Side-chain swaps in a nanobody against a Glycomyces NUDIX protein

The target is a NUDIX domain-containing protein from Glycomyces.

Target sequence: MSASEPPRPRTPSDPSAQAPADAAPTGPGTAPPRHPRFDRIAVTGTAACALITDPGGRVLLVKPVSRDEWGFVGGWVDRGETPHEGCAREIKEEIGLDLQVGALLVLDWIPGGRVVADPLTFYVFDGGVVEHPDSIHLRENEIEDFGFFPPDRARERSGEFNRERVGLALEARRTGRTVYQPHRR

Starting nanobody binder, numbered sequentially along the chain: EVQLLESGGGEVQPGGSLRLSCAASGFTIRNQYMSWYRQAPGKQREWVSVIRDDDSTFYAESVKGRFTISRDNAKNTLYLQMSSLRAEDTAVYYCVRLDVRDTDGEYRIYTYWGQGTLVTVKP

Predicted starting complex, target first:
Amino acid sequence: MSASEPPRPRTPSDPSAQAPADAAPTGPGTAPPRHPRFDRIAVTGTAACALITDPGGRVLLVKPVSRDEWGFVGGWVDRGETPHEGCAREIKEEIGLDLQVGALLVLDWIPGGRVVADPLTFYVFDGGVVEHPDSIHLRENEIEDFGFFPPDRARERSGEFNRERVGLALEARRTGRTVYQPHRR
Amino acid sequence: EVQLLESGGGEVQPGGSLRLSCAASGFTIRNQYMSWYRQAPGKQREWVSVIRDDDSTFYAESVKGRFTISRDNAKNTLYLQMSSLRAEDTAVYYCVRLDVRDTDGEYRIYTYWGQGTLVTVKP
Repeated sequence: MSASEPPRPRTPSDPSAQAPADAAPTGPGTAPPRHPRFDRIAVTGTAACALITDPGGRVLLVKPVSRDEWGFVGGWVDRGETPHEGCAREIKEEIGLDLQVGALLVLDWIPGGRVVADPLTFYVFDGGVVEHPDSIHLRENEIEDFGFFPPDRARERSGEFNRERVGLALEARRTGRTVYQPHRR
Repeated sequence: EVQLLESGGGEVQPGGSLRLSCAASGFTIRNQYMSWYRQAPGKQREWVSVIRDDDSTFYAESVKGRFTISRDNAKNTLYLQMSSLRAEDTAVYYCVRLDVRDTDGEYRIYTYWGQGTLVTVKP
């Protein structure tokens, strides 16, 4: 019989499903006035997550309290940070680790209306290998579980977008070639 | 049924020492992953230390050199020896069993938590 944490507040915690506030451009020091063309220029929300494995090549997935599907560690990129910085921050917040965020493995473009109203640009970075999974410490109000799964099992546990990302991210790590994937409706 | 009962908390002056105990029942502590976590008021739970199935020990950076995790298999009891205590060590401390399962090719950890014991370090 398993014992678990007290009930958690219902909050979205899957990196691929989380929706940020509206994005705005930022610049060094003082932000310039918004150029009129930004009313017509395409914008996307930005999310970043990490491919993390154990030494045997099993894929780390986390289970958000708010969803049935498992996903990569990660989340929305905040204003004022790069996607690498956002990814590292989310890793620290969600699983308690200070990992080096490596190469970009997959860049997904997700059309509006699939996750949130606006289109998304979703970065999958190489988060490396965790040699001691017991060092993972979950953010309890957002993440209820984690596990390391063989690639086929990781795909089966993943939602629509993450299912392809597992294979693509592993291939990109193996080949050193970043994969761009523009989803269609 | 797995039960974990912490004891040994209390008030202590800065620089003081305390020894926390966790009596385990429903399983044998030997060769198990056992851990301490803590939760300061208004903060999320934070990992403190782990002793692994092979008796190797690891510590959060904030407690290295001040805290020592150990177990007594004959008494089925986990310990946390705390020294050089600081105000930021004030928290409820939880004993945790990490039931590591590596079956069907998957790696999963199931956690069992004690009720916690309060440590207060006076300013």

Every structure and every effect on binding described here is a computational prediction about the interface, and none has been measured.

True or false: Y110->S would boost the binder's affinity for the target. False; predicted affinity falls far below that of the starting design. Y110, in the binder's CDR3 loop, has no lasting contact with the target, yet with serine there the binder cannot be placed reliably. The contacts do not explain this. One possibility is that the large ring supports the loop, whose preceding residues do meet the target.

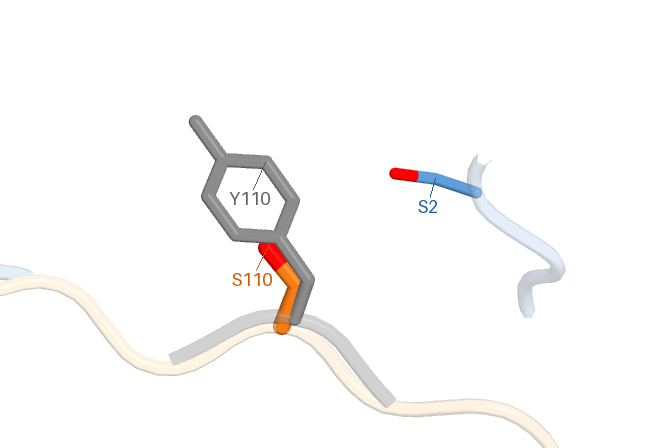
Y110->S is laid onto the earlier design's pose near target S2, with the old side chain in gray, the new one in orange and the target in blue. Throughout, dashed lines are the polar contacts of just the one model drawn; only those that persist from model to model count as bonds in the text.

True or false: I109->Y would cost the binder some of its binding to the target. True, a great deal of predicted binding is lost. I109, also in CDR3, rests against target D134 and F146, while the tyrosine design finds no convincing position. A compact, branched side chain may fit here where a longer ring with a polar tip does not.

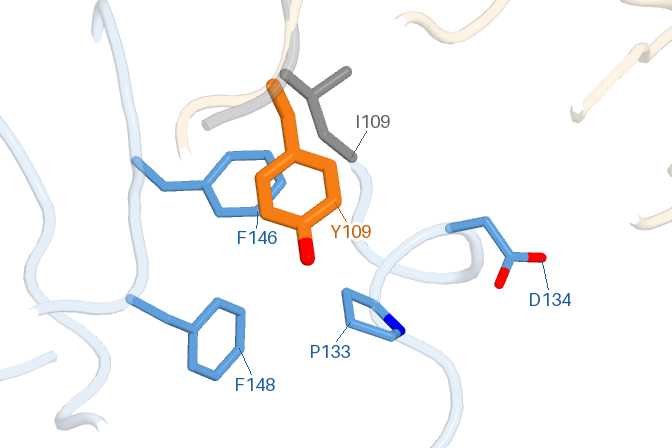
I109->Y is shown with target P133, D134, F146 and F148.

How does the R52->K design bind the target compared with the best design so far? It is predicted to bind more weakly. Binder R52, in CDR2, forms a hydrogen bond to target H132 and a salt bridge with target D134. With lysine, the binding arrangement becomes uncertain. Since lysine keeps the positive charge, arginine's reach and its flat head, with several hydrogen bond donors, probably matter too.

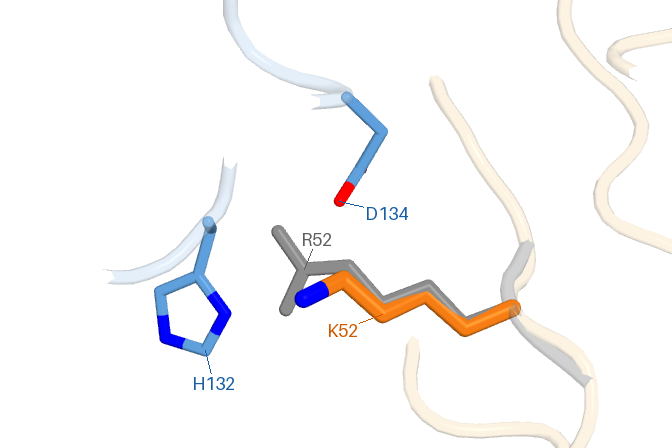
R52->K is laid onto the earlier design's pose beside target H132 and D134.

Should the Y33->R design bind the target worse than the best design so far? Yes, it is expected to bind far worse. Y33, in the binder's CDR1, lies against target D134. An arginine might seem a natural partner for that aspartate, but no dependable complex emerges. The ring's packing may be worth more than another positive charge near an acid already paired with binder R52.

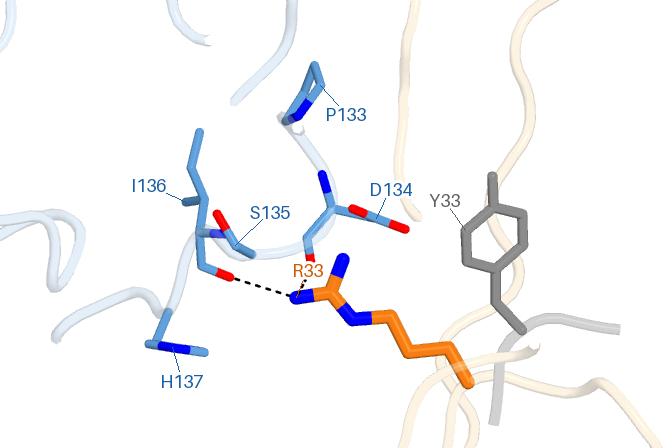
Y33->R is shown with the target stretch from P133 to H137.

If R52->N + Y107->E went into the binder, would the complex be more or less stable? Much less stable, by prediction, with no well-defined way of docking. Binder R52 engages target H132 and D134, while Y107 in CDR3 leans on target P133 and F148 and pairs its backbone with that of F148. Asparagine cannot make the salt bridge, and glutamate puts a charge where a ring met nonpolar side chains. Either swap could be responsible, and the starting design remains the best so far.

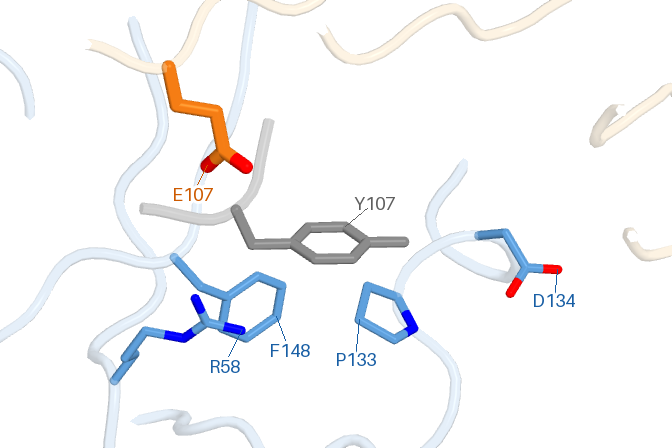
Y107->E is laid onto the earlier design's pose with target R58, P133, D134 and F148.

If the binder carried V50->H, would its binding to the target get stronger? Yes, it is predicted to get stronger. Valine at this CDR2 position only grazes target D134, whereas histidine makes a hydrogen bond to it. A longer side chain with a donor plausibly suits an aspartate better than a short nonpolar one. The binder also shifts on the target, so the new bond may not be the whole reason. V50->H is carried forward.

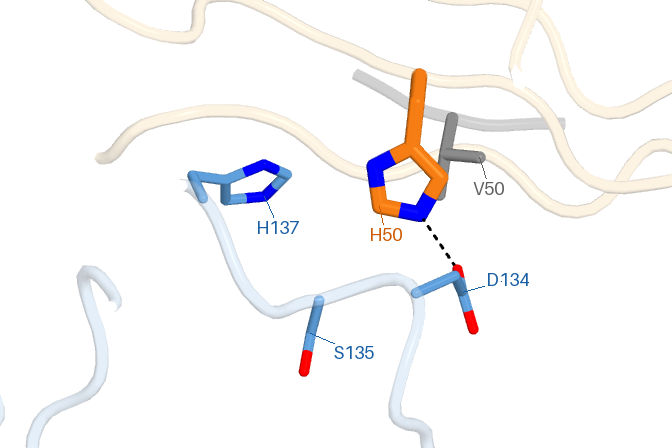
V50->H is shown with target D134, S135 and H137.

True or false: R52->Y would raise the binder's affinity for the target. False; computed affinity drops sharply. In the best design so far, binder R52 sits against target H132 and D134 and keeps its salt bridge to D134. The tyrosine design has no trustworthy placement. Tyrosine offers bulk and a hydroxyl but no positive charge, which suggests that filling the space is not enough.

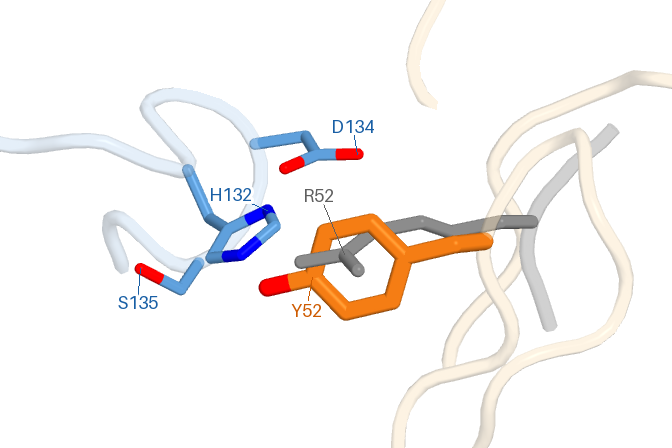
R52->Y is shown with target H132, D134 and S135.

True or false: F58->Y would cost the binder some of its binding. True, and the predicted loss is large. At this position in the binder's CDR2, neither phenylalanine nor tyrosine keeps a contact with the target. The swap adds only a hydroxyl group, and the contacts offer no explanation for its effect. The binder keeps F58.

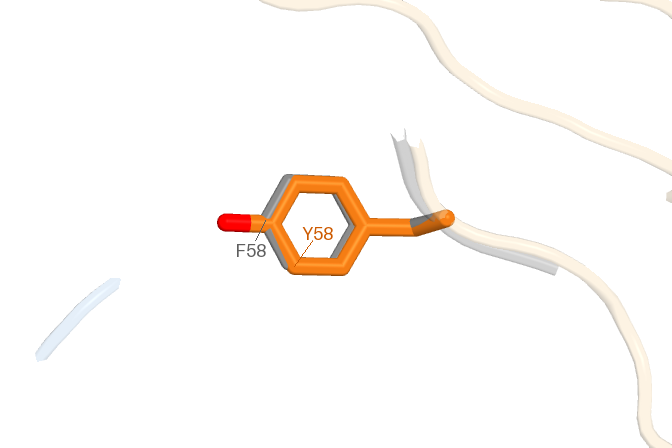
F58->Y is shown with no target residue close enough to draw.

How does the D102->S design bind compared with the best design so far? Its modelled binding is far weaker. Binder D102, in CDR3, forms a salt bridge with R58 on a strand of the target. Serine is shorter and neutral, and with it the binder's position is left unresolved. Losing the negative charge opposite that arginine is the likely cause, and D102 stays.

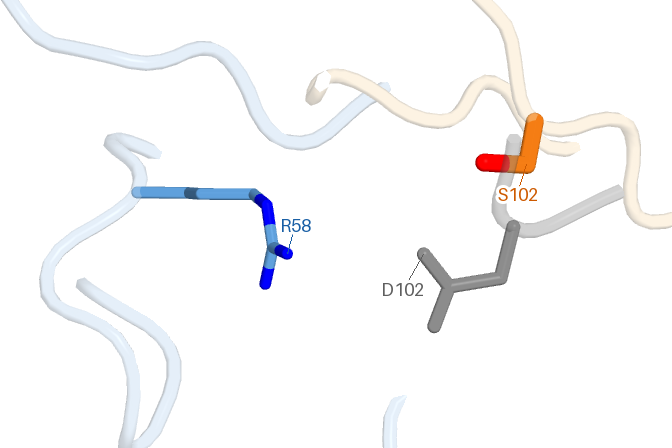
D102->S is shown with target R58.

Should the T103->S + G105->Q design bind worse than the best design so far? No, it is predicted to bind better. Before these CDR3 swaps, binder G105 makes a backbone hydrogen bond to target R58, and T103 has no regular partner. Afterwards S103 makes a backbone bond to target R58, and Q105 forms a hydrogen bond to target R153, which lies in a helix. Glutamine's long side chain ends in an amide well suited to accepting such a bond from arginine.

Some contacts are given up: binder D104 loses its backbone bond to target R153, binder E106 stops resting on that same arginine, and binder R45 stops resting on target E140. The exchange appears favorable overall, though neither swap can be credited alone. Both are carried forward with H50.

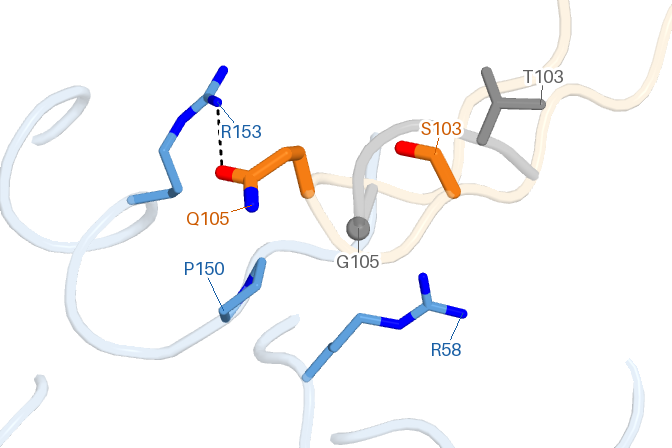
T103->S + G105->Q is shown with target R58, P150 and R153.

If Q32->Y went into the binder, would the complex be more or less stable? It is computed to be more stable. Neither residue at this CDR1 position holds a contact with the target, so the effect seems indirect. Elsewhere, binder H50 now presses against target D134, and binder E106 gains a backbone hydrogen bond to target R58. Binder Q44 loses its packing with target N141, and binder R108 its hydrogen bond to the backbone of target F146. The ring may help settle the binding loops, but the contacts do not establish that. Y32 joins the best design so far.

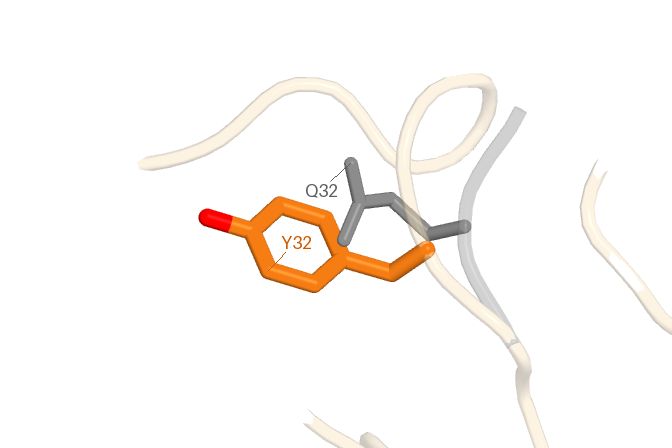
Q32->Y is shown with the old binder laid onto the new pose and no target residue near enough to draw.

If the binder now carried Y33->R, would its binding get stronger? No, it is predicted to weaken greatly. This time the contacts can be read: R33 lies against target D134, as the tyrosine does, and adds a salt bridge to it. However, binder H50 loses both its hydrogen bond and its packing with D134, and binder I109 also loses touch with that aspartate, while binder Q44 regains target N141. The arginine seems to win its salt bridge at the expense of its neighbors, so Y33 stays.

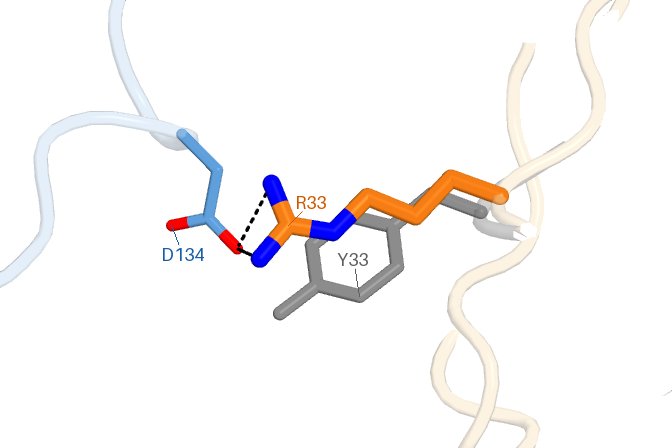
Y33->R is shown with target D134.

True or false: D102->W would boost the binder's affinity. False; expected affinity goes down steeply. Tryptophan cannot reproduce the salt bridge from binder D102 to target R58, and no credible bound arrangement is found. Aromatic rings can stack against arginine, but small serine and bulky tryptophan both fare badly here, which points to the missing charge as the common cause.

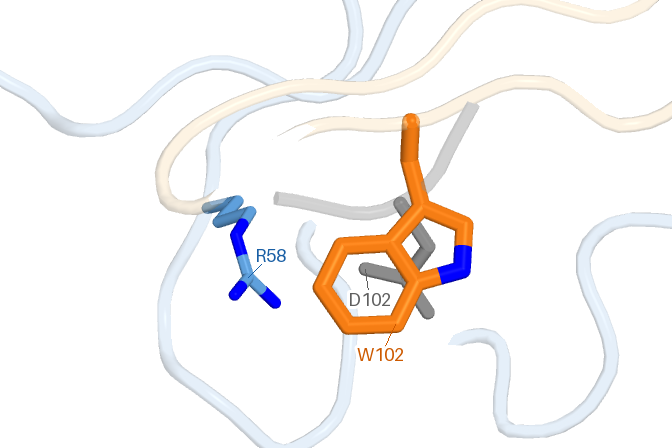
D102->W is shown with target R58.

True or false: R52->Y would cost the present binder some of its binding. True, much of the predicted binding is lost. In the best design so far, binder R52 contributes its salt bridge to target D134, and with tyrosine the docking is again uncertain. The swaps adopted since the earlier attempt do not appear to make this arginine dispensable.

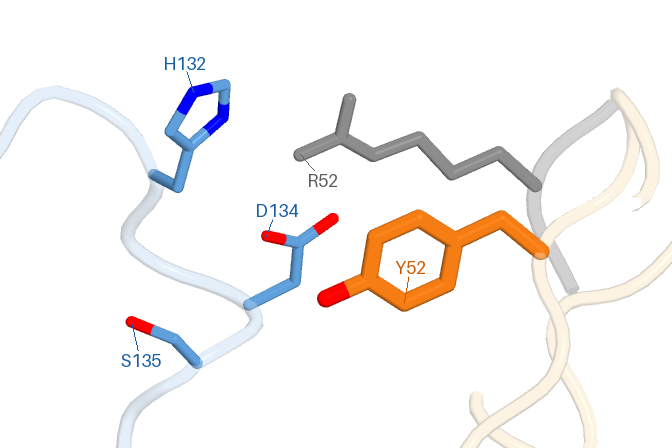
R52->Y is shown beside target H132, D134 and S135.

How does F58->Y, made on the present binder, compare with the best design so far? It is predicted to bind about as well. As before, neither ring at binder position 58 has a persistent target contact. The same swap was very costly in an earlier design, so its computed effect can depend on the rest of the sequence in ways the contacts do not reveal. With no gain, F58 stays.

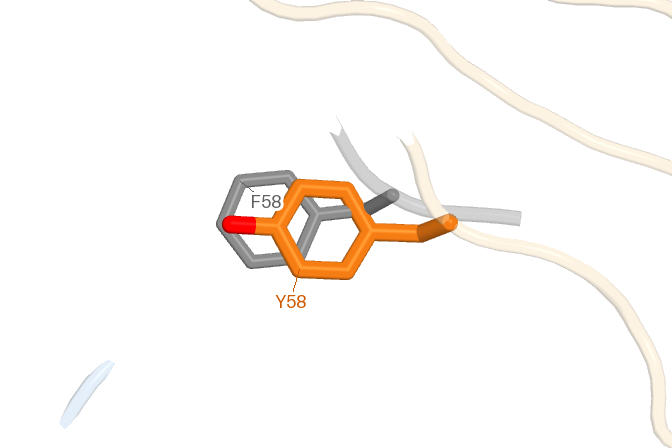
F58->Y is shown with no target residue within drawing range.

Should the H50->R design bind worse than the best design so far? Yes, its predicted binding is worse. Binder H50 hydrogen bonds to target D134 and packs against it. Arginine keeps the packing, forms a salt bridge with D134, and makes hydrogen bonds to the D134 backbone and to target H137. These richer contacts do not account for the loss. Confining a flexible, charged side chain near binder R52 may cost more than the new bonds return. H50 is kept.

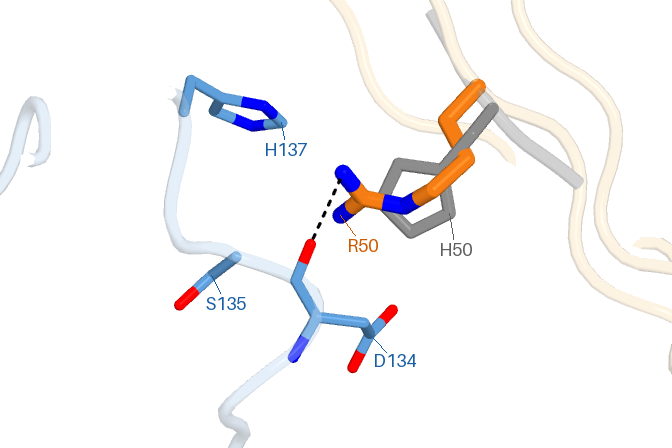
H50->R is shown with target D134, S135 and H137.

If S103->N went into the binder, would the complex be more or less stable? About equally stable, according to the prediction. Both residues make a backbone hydrogen bond to target R58, which may be why exchanging one small polar side chain for another matters little. Binder Q44 gains packing with target N141, and binder Y107 with target F146, without a clear benefit. S103 is kept.

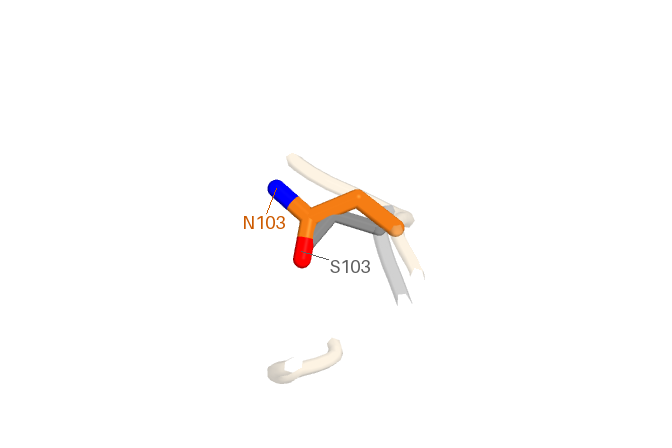
S103->N is shown with no target residue close enough to draw.

The best design overall carries Q32->Y + V50->H + T103->S + G105->Q. It is predicted to bind far better than the starting design, and its interface is modelled with confidence.

Final sequence: EVQLLESGGGEVQPGGSLRLSCAASGFTIRNYYMSWYRQAPGKQREWVSHIRDDDSTFYAESVKGRFTISRDNAKNTLYLQMSSLRAEDTAVYYCVRLDVRDSDQEYRIYTYWGQGTLVTVKP

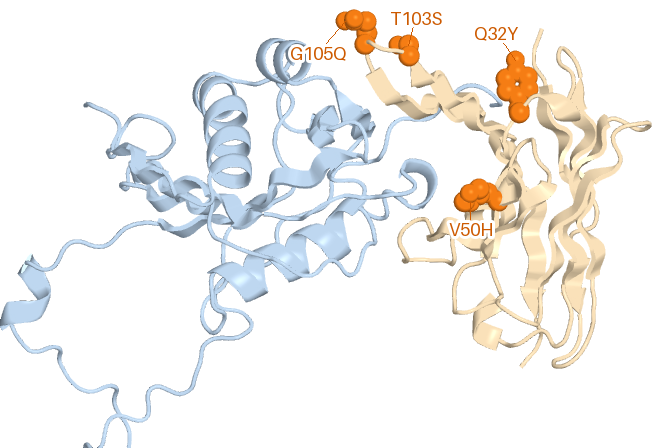
The whole final complex is shown with the target in pale blue, the binder in pale orange and the side chains from Q32->Y + V50->H + T103->S + G105->Q as orange spheres.

Against this target, the predictions favor surrounding target D134 with complementary binder side chains: an aromatic ring at 33, a hydrogen-bonding histidine at 50, an arginine at 52 and a compact hydrophobic residue at 109. They also favor an acid at binder 102 facing target R58, a small polar residue at 103 together with glutamine at 105 to engage target R58 and R153, and tyrosine at binder 32, which seems to help indirectly.

Other parts of the modelled interface are never tested singly. Binder E106 pairs with target R157, binder Y107 lies on target P133 and F148, and binder R108 bridges to target D145 while resting on target W70 and F149. Binder residues 111 to 113 meet target A3 and S4, and the binder's framework residues Q44, R45 and W47 meet target E140, E5 and H137, respectively.

The predictions argue against replacing binder R52, even with lysine, removing the charge at 102, putting tyrosine at 109 or shrinking Y110 to serine, and they show no benefit from tyrosine at binder 58. They also disfavor arginine at binder 33 or 50, even when it forms a salt bridge: target D134 appears best served by one arginine, supported by packing and a hydrogen bond from the residues around it.